The starting design is a 94-residue helical minibinder, modelled against VacJ from Oceanospirillales, whose sequence here may be a single domain of the protein.

Target sequence: MKLINRSGFAVLPRQPFVDWASQQQDELNQPMSLDEHRAEGSVYLTEEFHSETDVSQQLALHYENIFANELAAWDEFGDHWPQNRTLELFLQWFDVTPQVLAVDLLQTPLMLAPLED

Starting binder sequence: RERLKYEWVVAALRSPEGLKKLIEFLERIKPANKNSDLPEIILQQLRAAQETGAGDDPRVVRALFRLFRALVRPYKDQPEVRELLRFMKNVANQ

The binder sits mainly on its third and fourth helices. On helix 3, D37 hydrogen-bonds to the backbone of target L112, L38 rests against target A113, and D37, E40 and I41 gather around target M111. Helix 4 presents a row of arginines. R59 lies against target E40, while R62 forms a salt bridge with that glutamate and touches target M32 and W74. R66 covers target A73, and R69 hydrogen-bonds to the backbone of target A72 and leans on target E76. In the N-terminal loop, binder R3 reaches target F77.

All structures and binding changes here are computed predictions, not experimental observations. Each round substitutes residues in the binder and compares the result with the current lead, which at first is the starting design.

Round 1 combines R3H and K5Y, and the variant's engagement with the target is predicted to fade. Binder R3 had lain against target F77, while K5 had no stable partner. The variant cannot be placed reliably on the target, so there are no new contacts to read and neither substitution can be singled out.

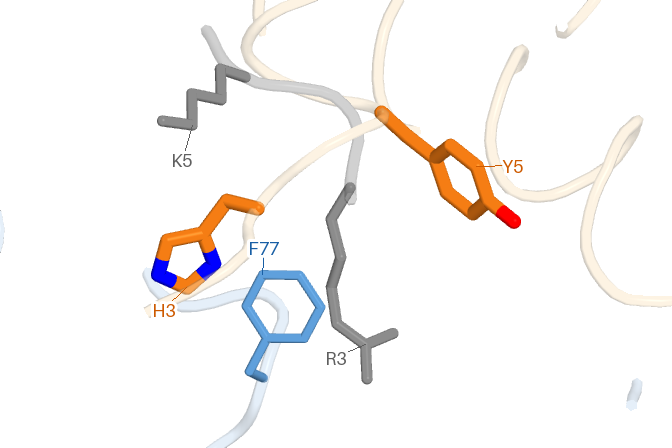
R3H and K5Y near target F77, with old side chains in gray, new ones in orange and target residues in blue, as in all the close-ups. The close-ups each come from a single predicted structure, whose polar contacts are dashed; the text follows the consensus of the predictions, so the two can differ.

In round 2, introducing K5Y alone lowers the binder's predicted affinity. An aromatic ring replaces a flexible, positive side chain in the N-terminal loop, and the placement again becomes uncertain. Since the lysine had no regular contact to lose, the contacts do not explain the drop.

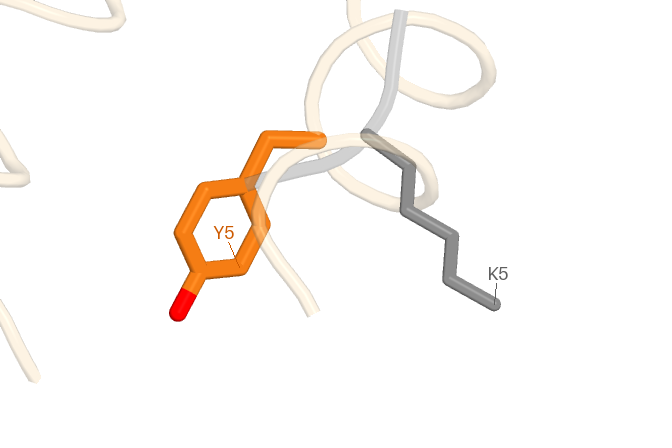
K5Y, with no target residue close enough to be drawn.

The R59N variant of round 3 is expected to bind worse. The helix 4 arginine had rested against target E40, and the variant has no dependable binding mode. Asparagine is shorter and neutral, so it plausibly offers that glutamate neither the reach nor the charge.

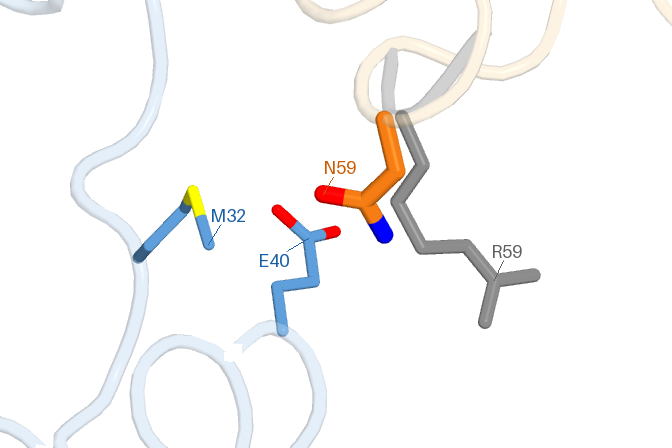
R59N laid onto the earlier design's pose, with target M32 and E40.

After F65L and R66G in round 4, the binder shows a predicted loss in affinity. On helix 4, F65 had grazed target E76 and R66 had covered target A73, and the variant finds no settled position. Glycine removes a side chain and tends to loosen a helix, but this round cannot separate the two changes.

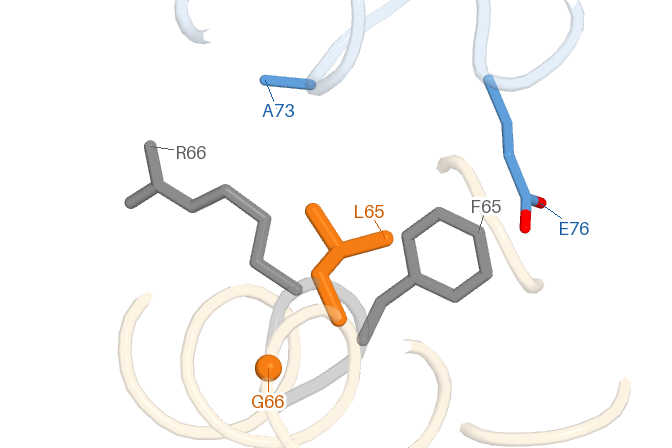
R66G and F65L laid onto the earlier design's pose, with target A73 and E76.

In round 5, introducing E7R is expected to lower binding. This reverses a charge on helix 1, where the glutamate had no consistent target contact. The modelled complex becomes uncertain, for no reason the contacts reveal.

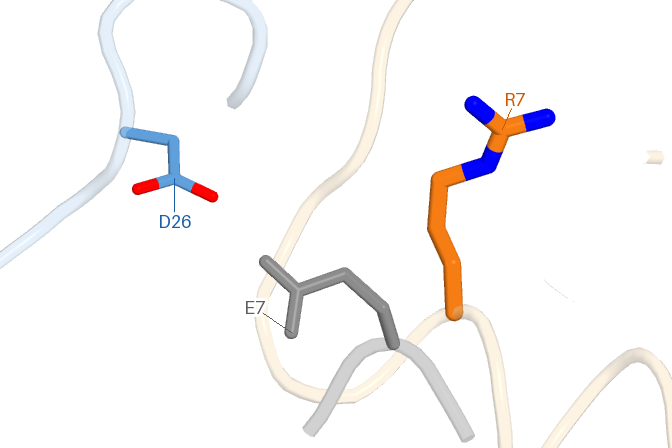
E7R laid onto the earlier design's pose, with target D26.

The R69D form in round 6 is predicted to perform worse than the current lead. Binder R69 had donated a hydrogen bond to the backbone of target A72 and lain along target E76, and the variant cannot be positioned with confidence. Aspartate cannot donate that bond, and its negative charge probably sits poorly beside the glutamate.

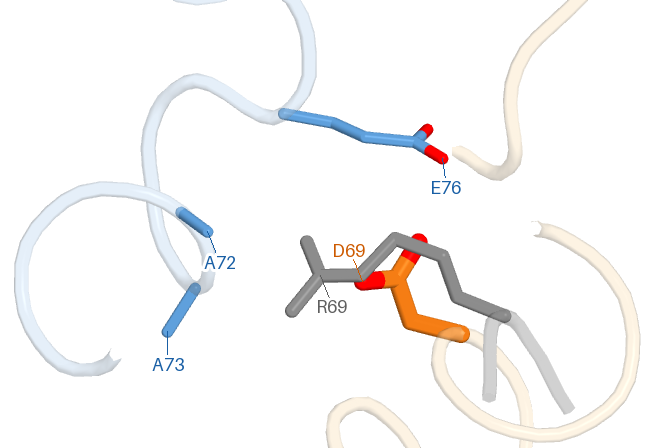
R69D with target A72, A73 and E76.

Round 7 pairs R3H with E7R, and modelled engagement weakens. The substitutions replace the binder arginine touching target F77 and the unengaged glutamate on helix 1, and no reliable arrangement emerges. E7R alone already does this, so we learn little about the histidine.

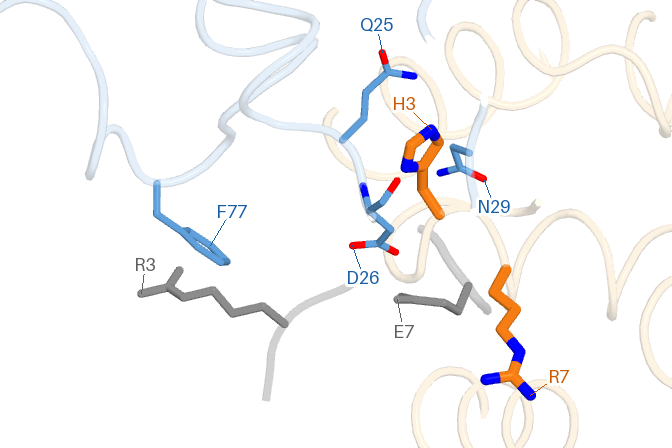
R3H and E7R laid onto the earlier design's pose, with target Q25, D26, N29 and F77.

In round 8, introducing E7R with P74V keeps predicted affinity about level. Neither original residue had a lasting contact. Now binder R7 brushes target E27, binder V74 on helix 4 brushes target P114, and binder R3 gains a salt bridge with target D79. Comparison with round 5 suggests that the valine offsets the cost of E7R, but a tie leaves the current lead in place.

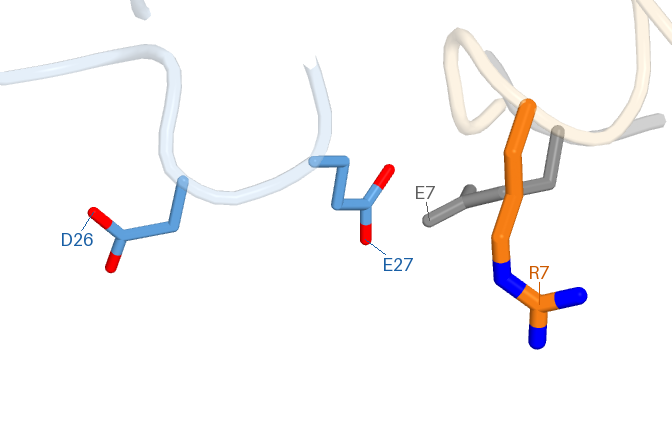
E7R with target D26 and E27.

Round 9's variant, E7R with N35G, is computed to bind worse. Binder N35, in the loop before helix 3, had made glancing contact with target P114. The variant's placement is unresolved, as with E7R alone, so the glycine provides no evident rescue.

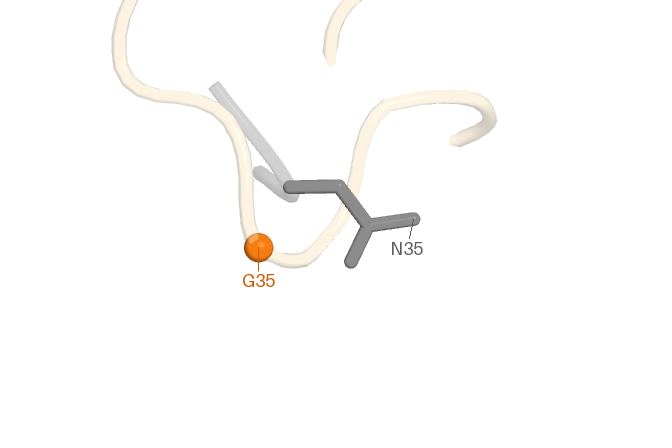
N35G, with no target residue near enough to be drawn.

After G55A and P74V in round 10, the binder shows a predicted gain in affinity. Loop position 55 stays out of contact, but binder V74 now nestles against target L115, which the proline did not, and binder R69 gains a salt bridge with target E76. Valine offers the leucine a branched, nonpolar surface and restores a backbone NH to helix 4. That reading fits round 8, although the alanine may also contribute. Both substitutions enter the current lead.

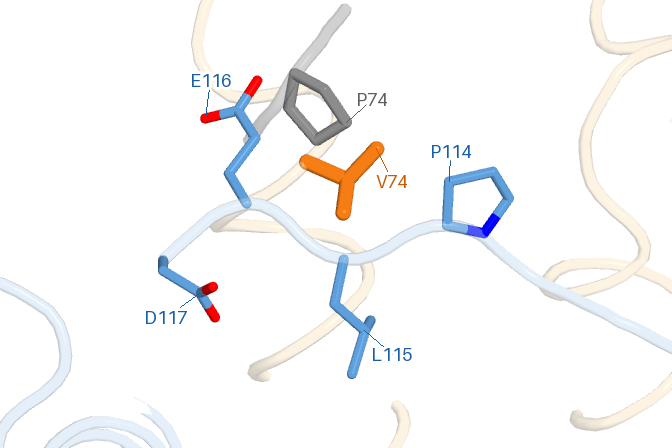
P74V with target P114, L115, E116 and D117.

In round 11, introducing E7R and W8E is expected to raise binding. Binder position 7 skims target E27 both before and after, and position 8 has no stable contact as either tryptophan or glutamate. The new interaction is next door, a hydrogen bond from the backbone of binder Y6 to target E27. Arginine should suit this acidic neighbour better than glutamate, yet E7R alone hurt the starting design, so any benefit seems to depend on context. Both substitutions are carried forward.

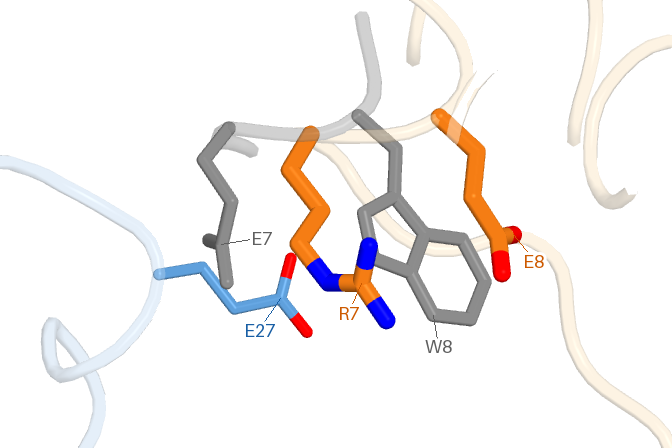
E7R and W8E with target E27.

The F65L form in round 12 is predicted to outperform the current lead. The phenylalanine had lightly touched target E27 and A73, whereas the leucine makes no regular contact. The gains lie elsewhere: binder R1 hydrogen-bonds to the backbone of target F77, and binder R3 lies against and hydrogen-bonds to target Q24. Perhaps the smaller side chain lets the N-terminal loop settle closer. F65L is kept, which also casts suspicion on R66G in round 4, though the background differs.

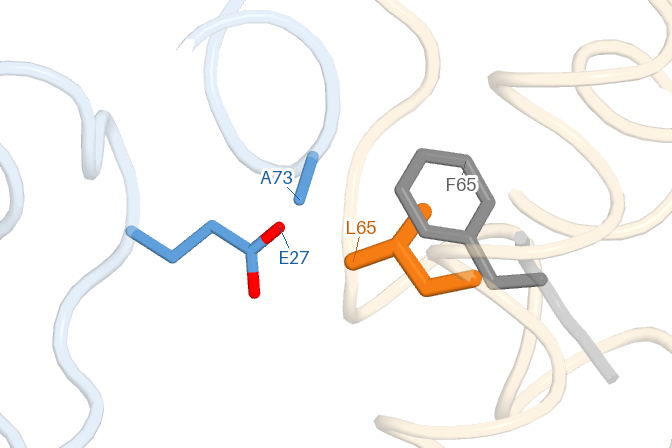
F65L with target E27 and A73.

With R66E in round 13, predicted engagement falls sharply. In the current lead, binder R66 forms a salt bridge with target E70 and covers target A73, while the variant has no trustworthy placement. Charge reversal likely turns attraction into repulsion. Both glycine and glutamate at this position accompany losses, consistent with a need for a long, positive side chain.

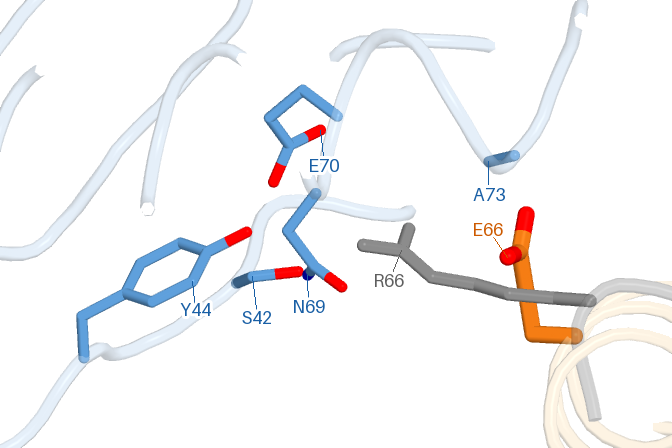
R66E with target S42, Y44, N69, E70 and A73.

In round 14, introducing E40Q into the binder preserves its predicted affinity. On helix 3, glutamine lies against target M111 just as glutamate did. The two are similar in shape, so this contact seems to depend little on charge. The current lead keeps its glutamate.

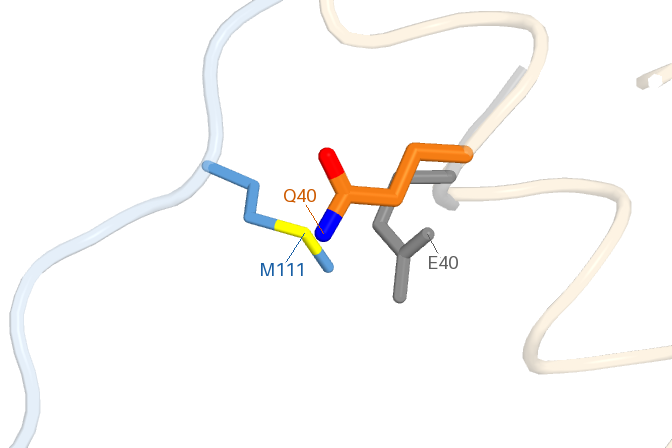
Binder E40Q with target M111.

The R3M variant of round 15 is expected to bind worse. Binder R3 had hydrogen-bonded to the side chain and backbone of target Q24 and touched target D75, E76 and F77. Methionine keeps the contacts with those last residues but lets go of Q24. Its side chain cannot donate a hydrogen bond, which suggests that bulk alone is insufficient here.

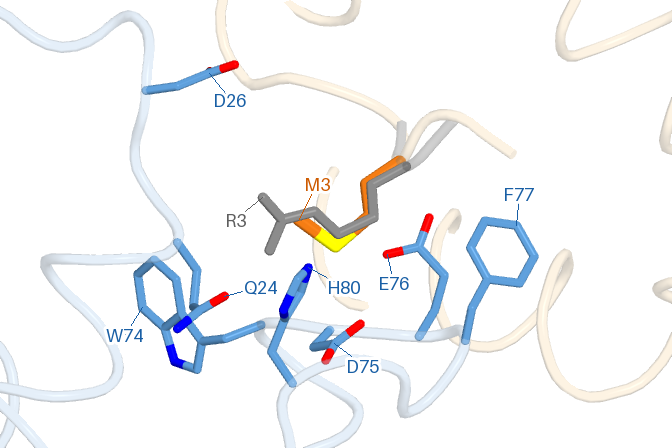
R3M with target Q24, D75, E76, F77 and their neighbours.

After N35E and R69H in round 16, the binder shows a large predicted loss in affinity. Position 35 only grazes target P114 either way. Binder R69 had formed a salt bridge with target E76, hydrogen-bonded to the backbone of target A73 and touched target W74. Histidine retains only E76, through contact and a hydrogen bond. Binder R1 also loses its bond to target F77 and R3 loses target Q24, and new contacts from binder R59, R66 and R73 do not compensate. A shorter, mostly neutral residue at 69 is the likelier cause, in line with R69D, but N35E is not tested alone.

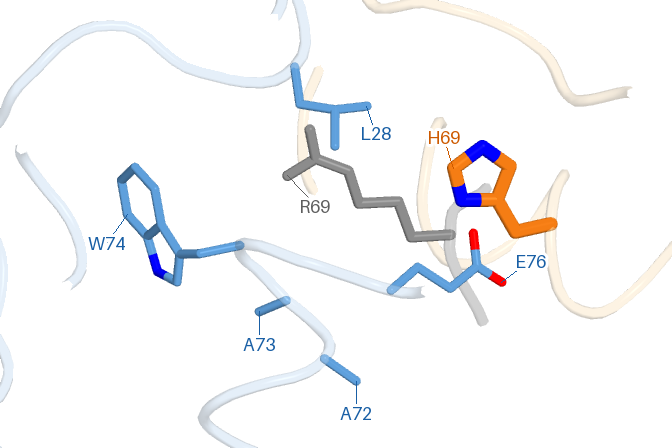
R69H with target L28, A72, A73, W74 and E76.

In round 17, introducing L19I and Q44A is predicted to lower binding greatly. Position 19, on helix 2, stays away from the target. Q44, on helix 3, had rested against target M111, and alanine no longer reaches it. Binder R73 loses target W81 and its bond to the backbone of target E76, and R1 loses its bond to target F77, although K5 gains a salt bridge with target D26. Uncovering the methionine may be costly, but the isoleucine could also disturb the binder's fold.

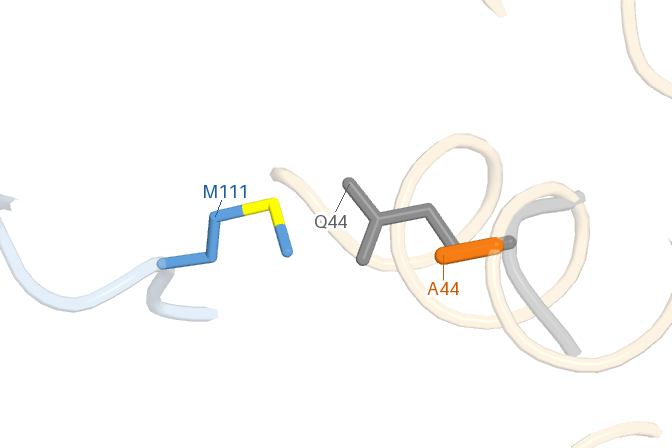
Q44A with target M111.

Round 18's form, R3H with L43I, is predicted to perform on a par with the current lead. Binder H3 gives up target Q24 but stays against target D75, E76 and F77, and adds a hydrogen bond to E76. Position 43 on helix 3 remains out of contact, and binder R1 loses its bond to target F77. Unlike methionine, histidine supplies a replacement hydrogen bond, which may explain the tie. Neither substitution is kept.

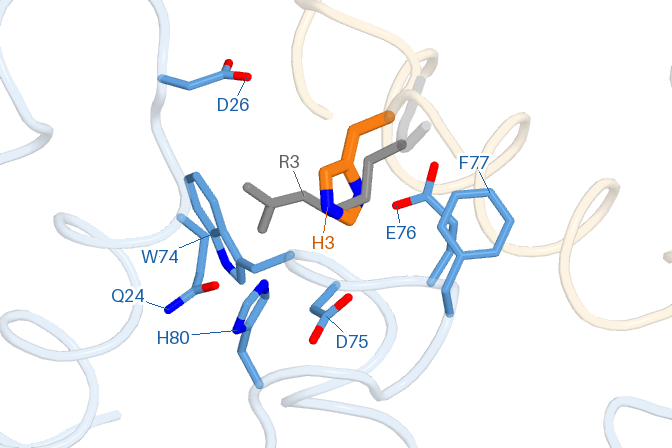
R3H with target Q24, D75, E76, F77 and their neighbours.

Round 19 combines R3H and K5Y, and engagement is predicted to intensify. Binder H3 trades arginine's bonds to target Q24 for hydrogen bonds to target E76 and the backbone of target Q25. Where K5 had only skimmed target D26 and E27, Y5 spreads across target Q25, D26 and E27. Binder R1 again loses its bond to target F77. Round 18 hints that the tyrosine drives the gain, without isolating it. Both are kept, though this same pair fared worse in round 1. Presumably the intervening substitutions position the loop where it can use them.

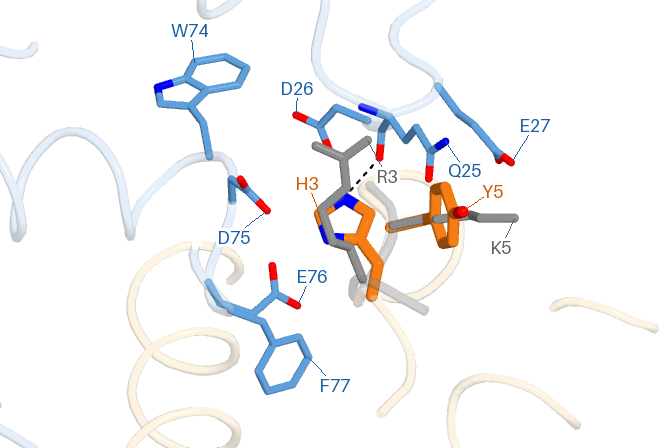
R3H and K5Y with target Q25, D26, E27, W74, D75, E76 and F77.

This variant is the best overall, carrying R3H, K5Y, E7R, W8E, G55A, F65L and P74V. It is predicted to bind far better than the starting design, with a confidently modelled interface.

Final binder sequence: REHLYYREVVAALRSPEGLKKLIEFLERIKPANKNSDLPEIILQQLRAAQETGAADDPRVVRALLRLFRALVRVYKDQPEVRELLRFMKNVANQ

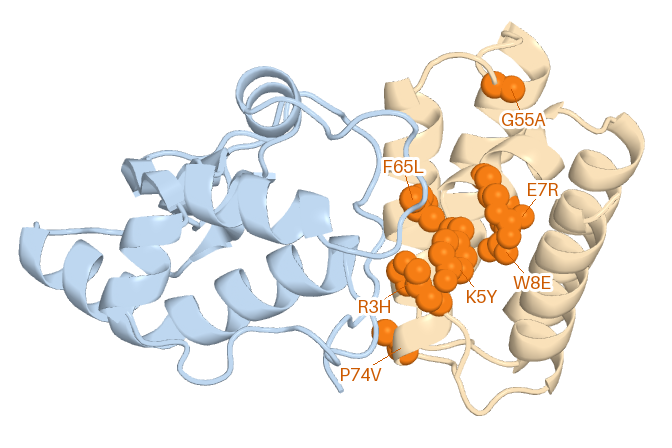
The whole final complex, with the target pale blue, the binder pale orange and the side chains that differ from the start shown as orange spheres.

What, then, does this target want? The predictions favor long, positive side chains along helix 4, facing its acidic residues. In the final model, binder R62 pairs with target E40, R66 with target E70, and R69 with target D26 and E76, while R73 lies against target A72, E76 and W81. Variants that shorten or reverse the charge of binder R59, R66 or R69 all lose predicted affinity. On the same helix, the predictions favor leucine over phenylalanine at 65, and nonpolar contacts from binder V72 to target F77 and V74 to target L115.

Around target M111, they favor side chains long enough to cover the methionine, supplied by binder D37, E40, I41 and Q44, with D37 also bonding to the backbone of target L112. Charge appears optional at binder position 40, whereas trimming position 44 is a risk.

At the N-terminus, they favor a hydrogen-bonding side chain at binder position 3 over a purely nonpolar one, an aromatic ring at 5 across target Q25 to E27, and arginine at 7, which ends up in a salt bridge with target E27. These preferences are conditional: the tyrosine and arginine each lower predicted binding in the starting design, and appear in improved variants only once helix 4 has changed and a second substitution accompanies them.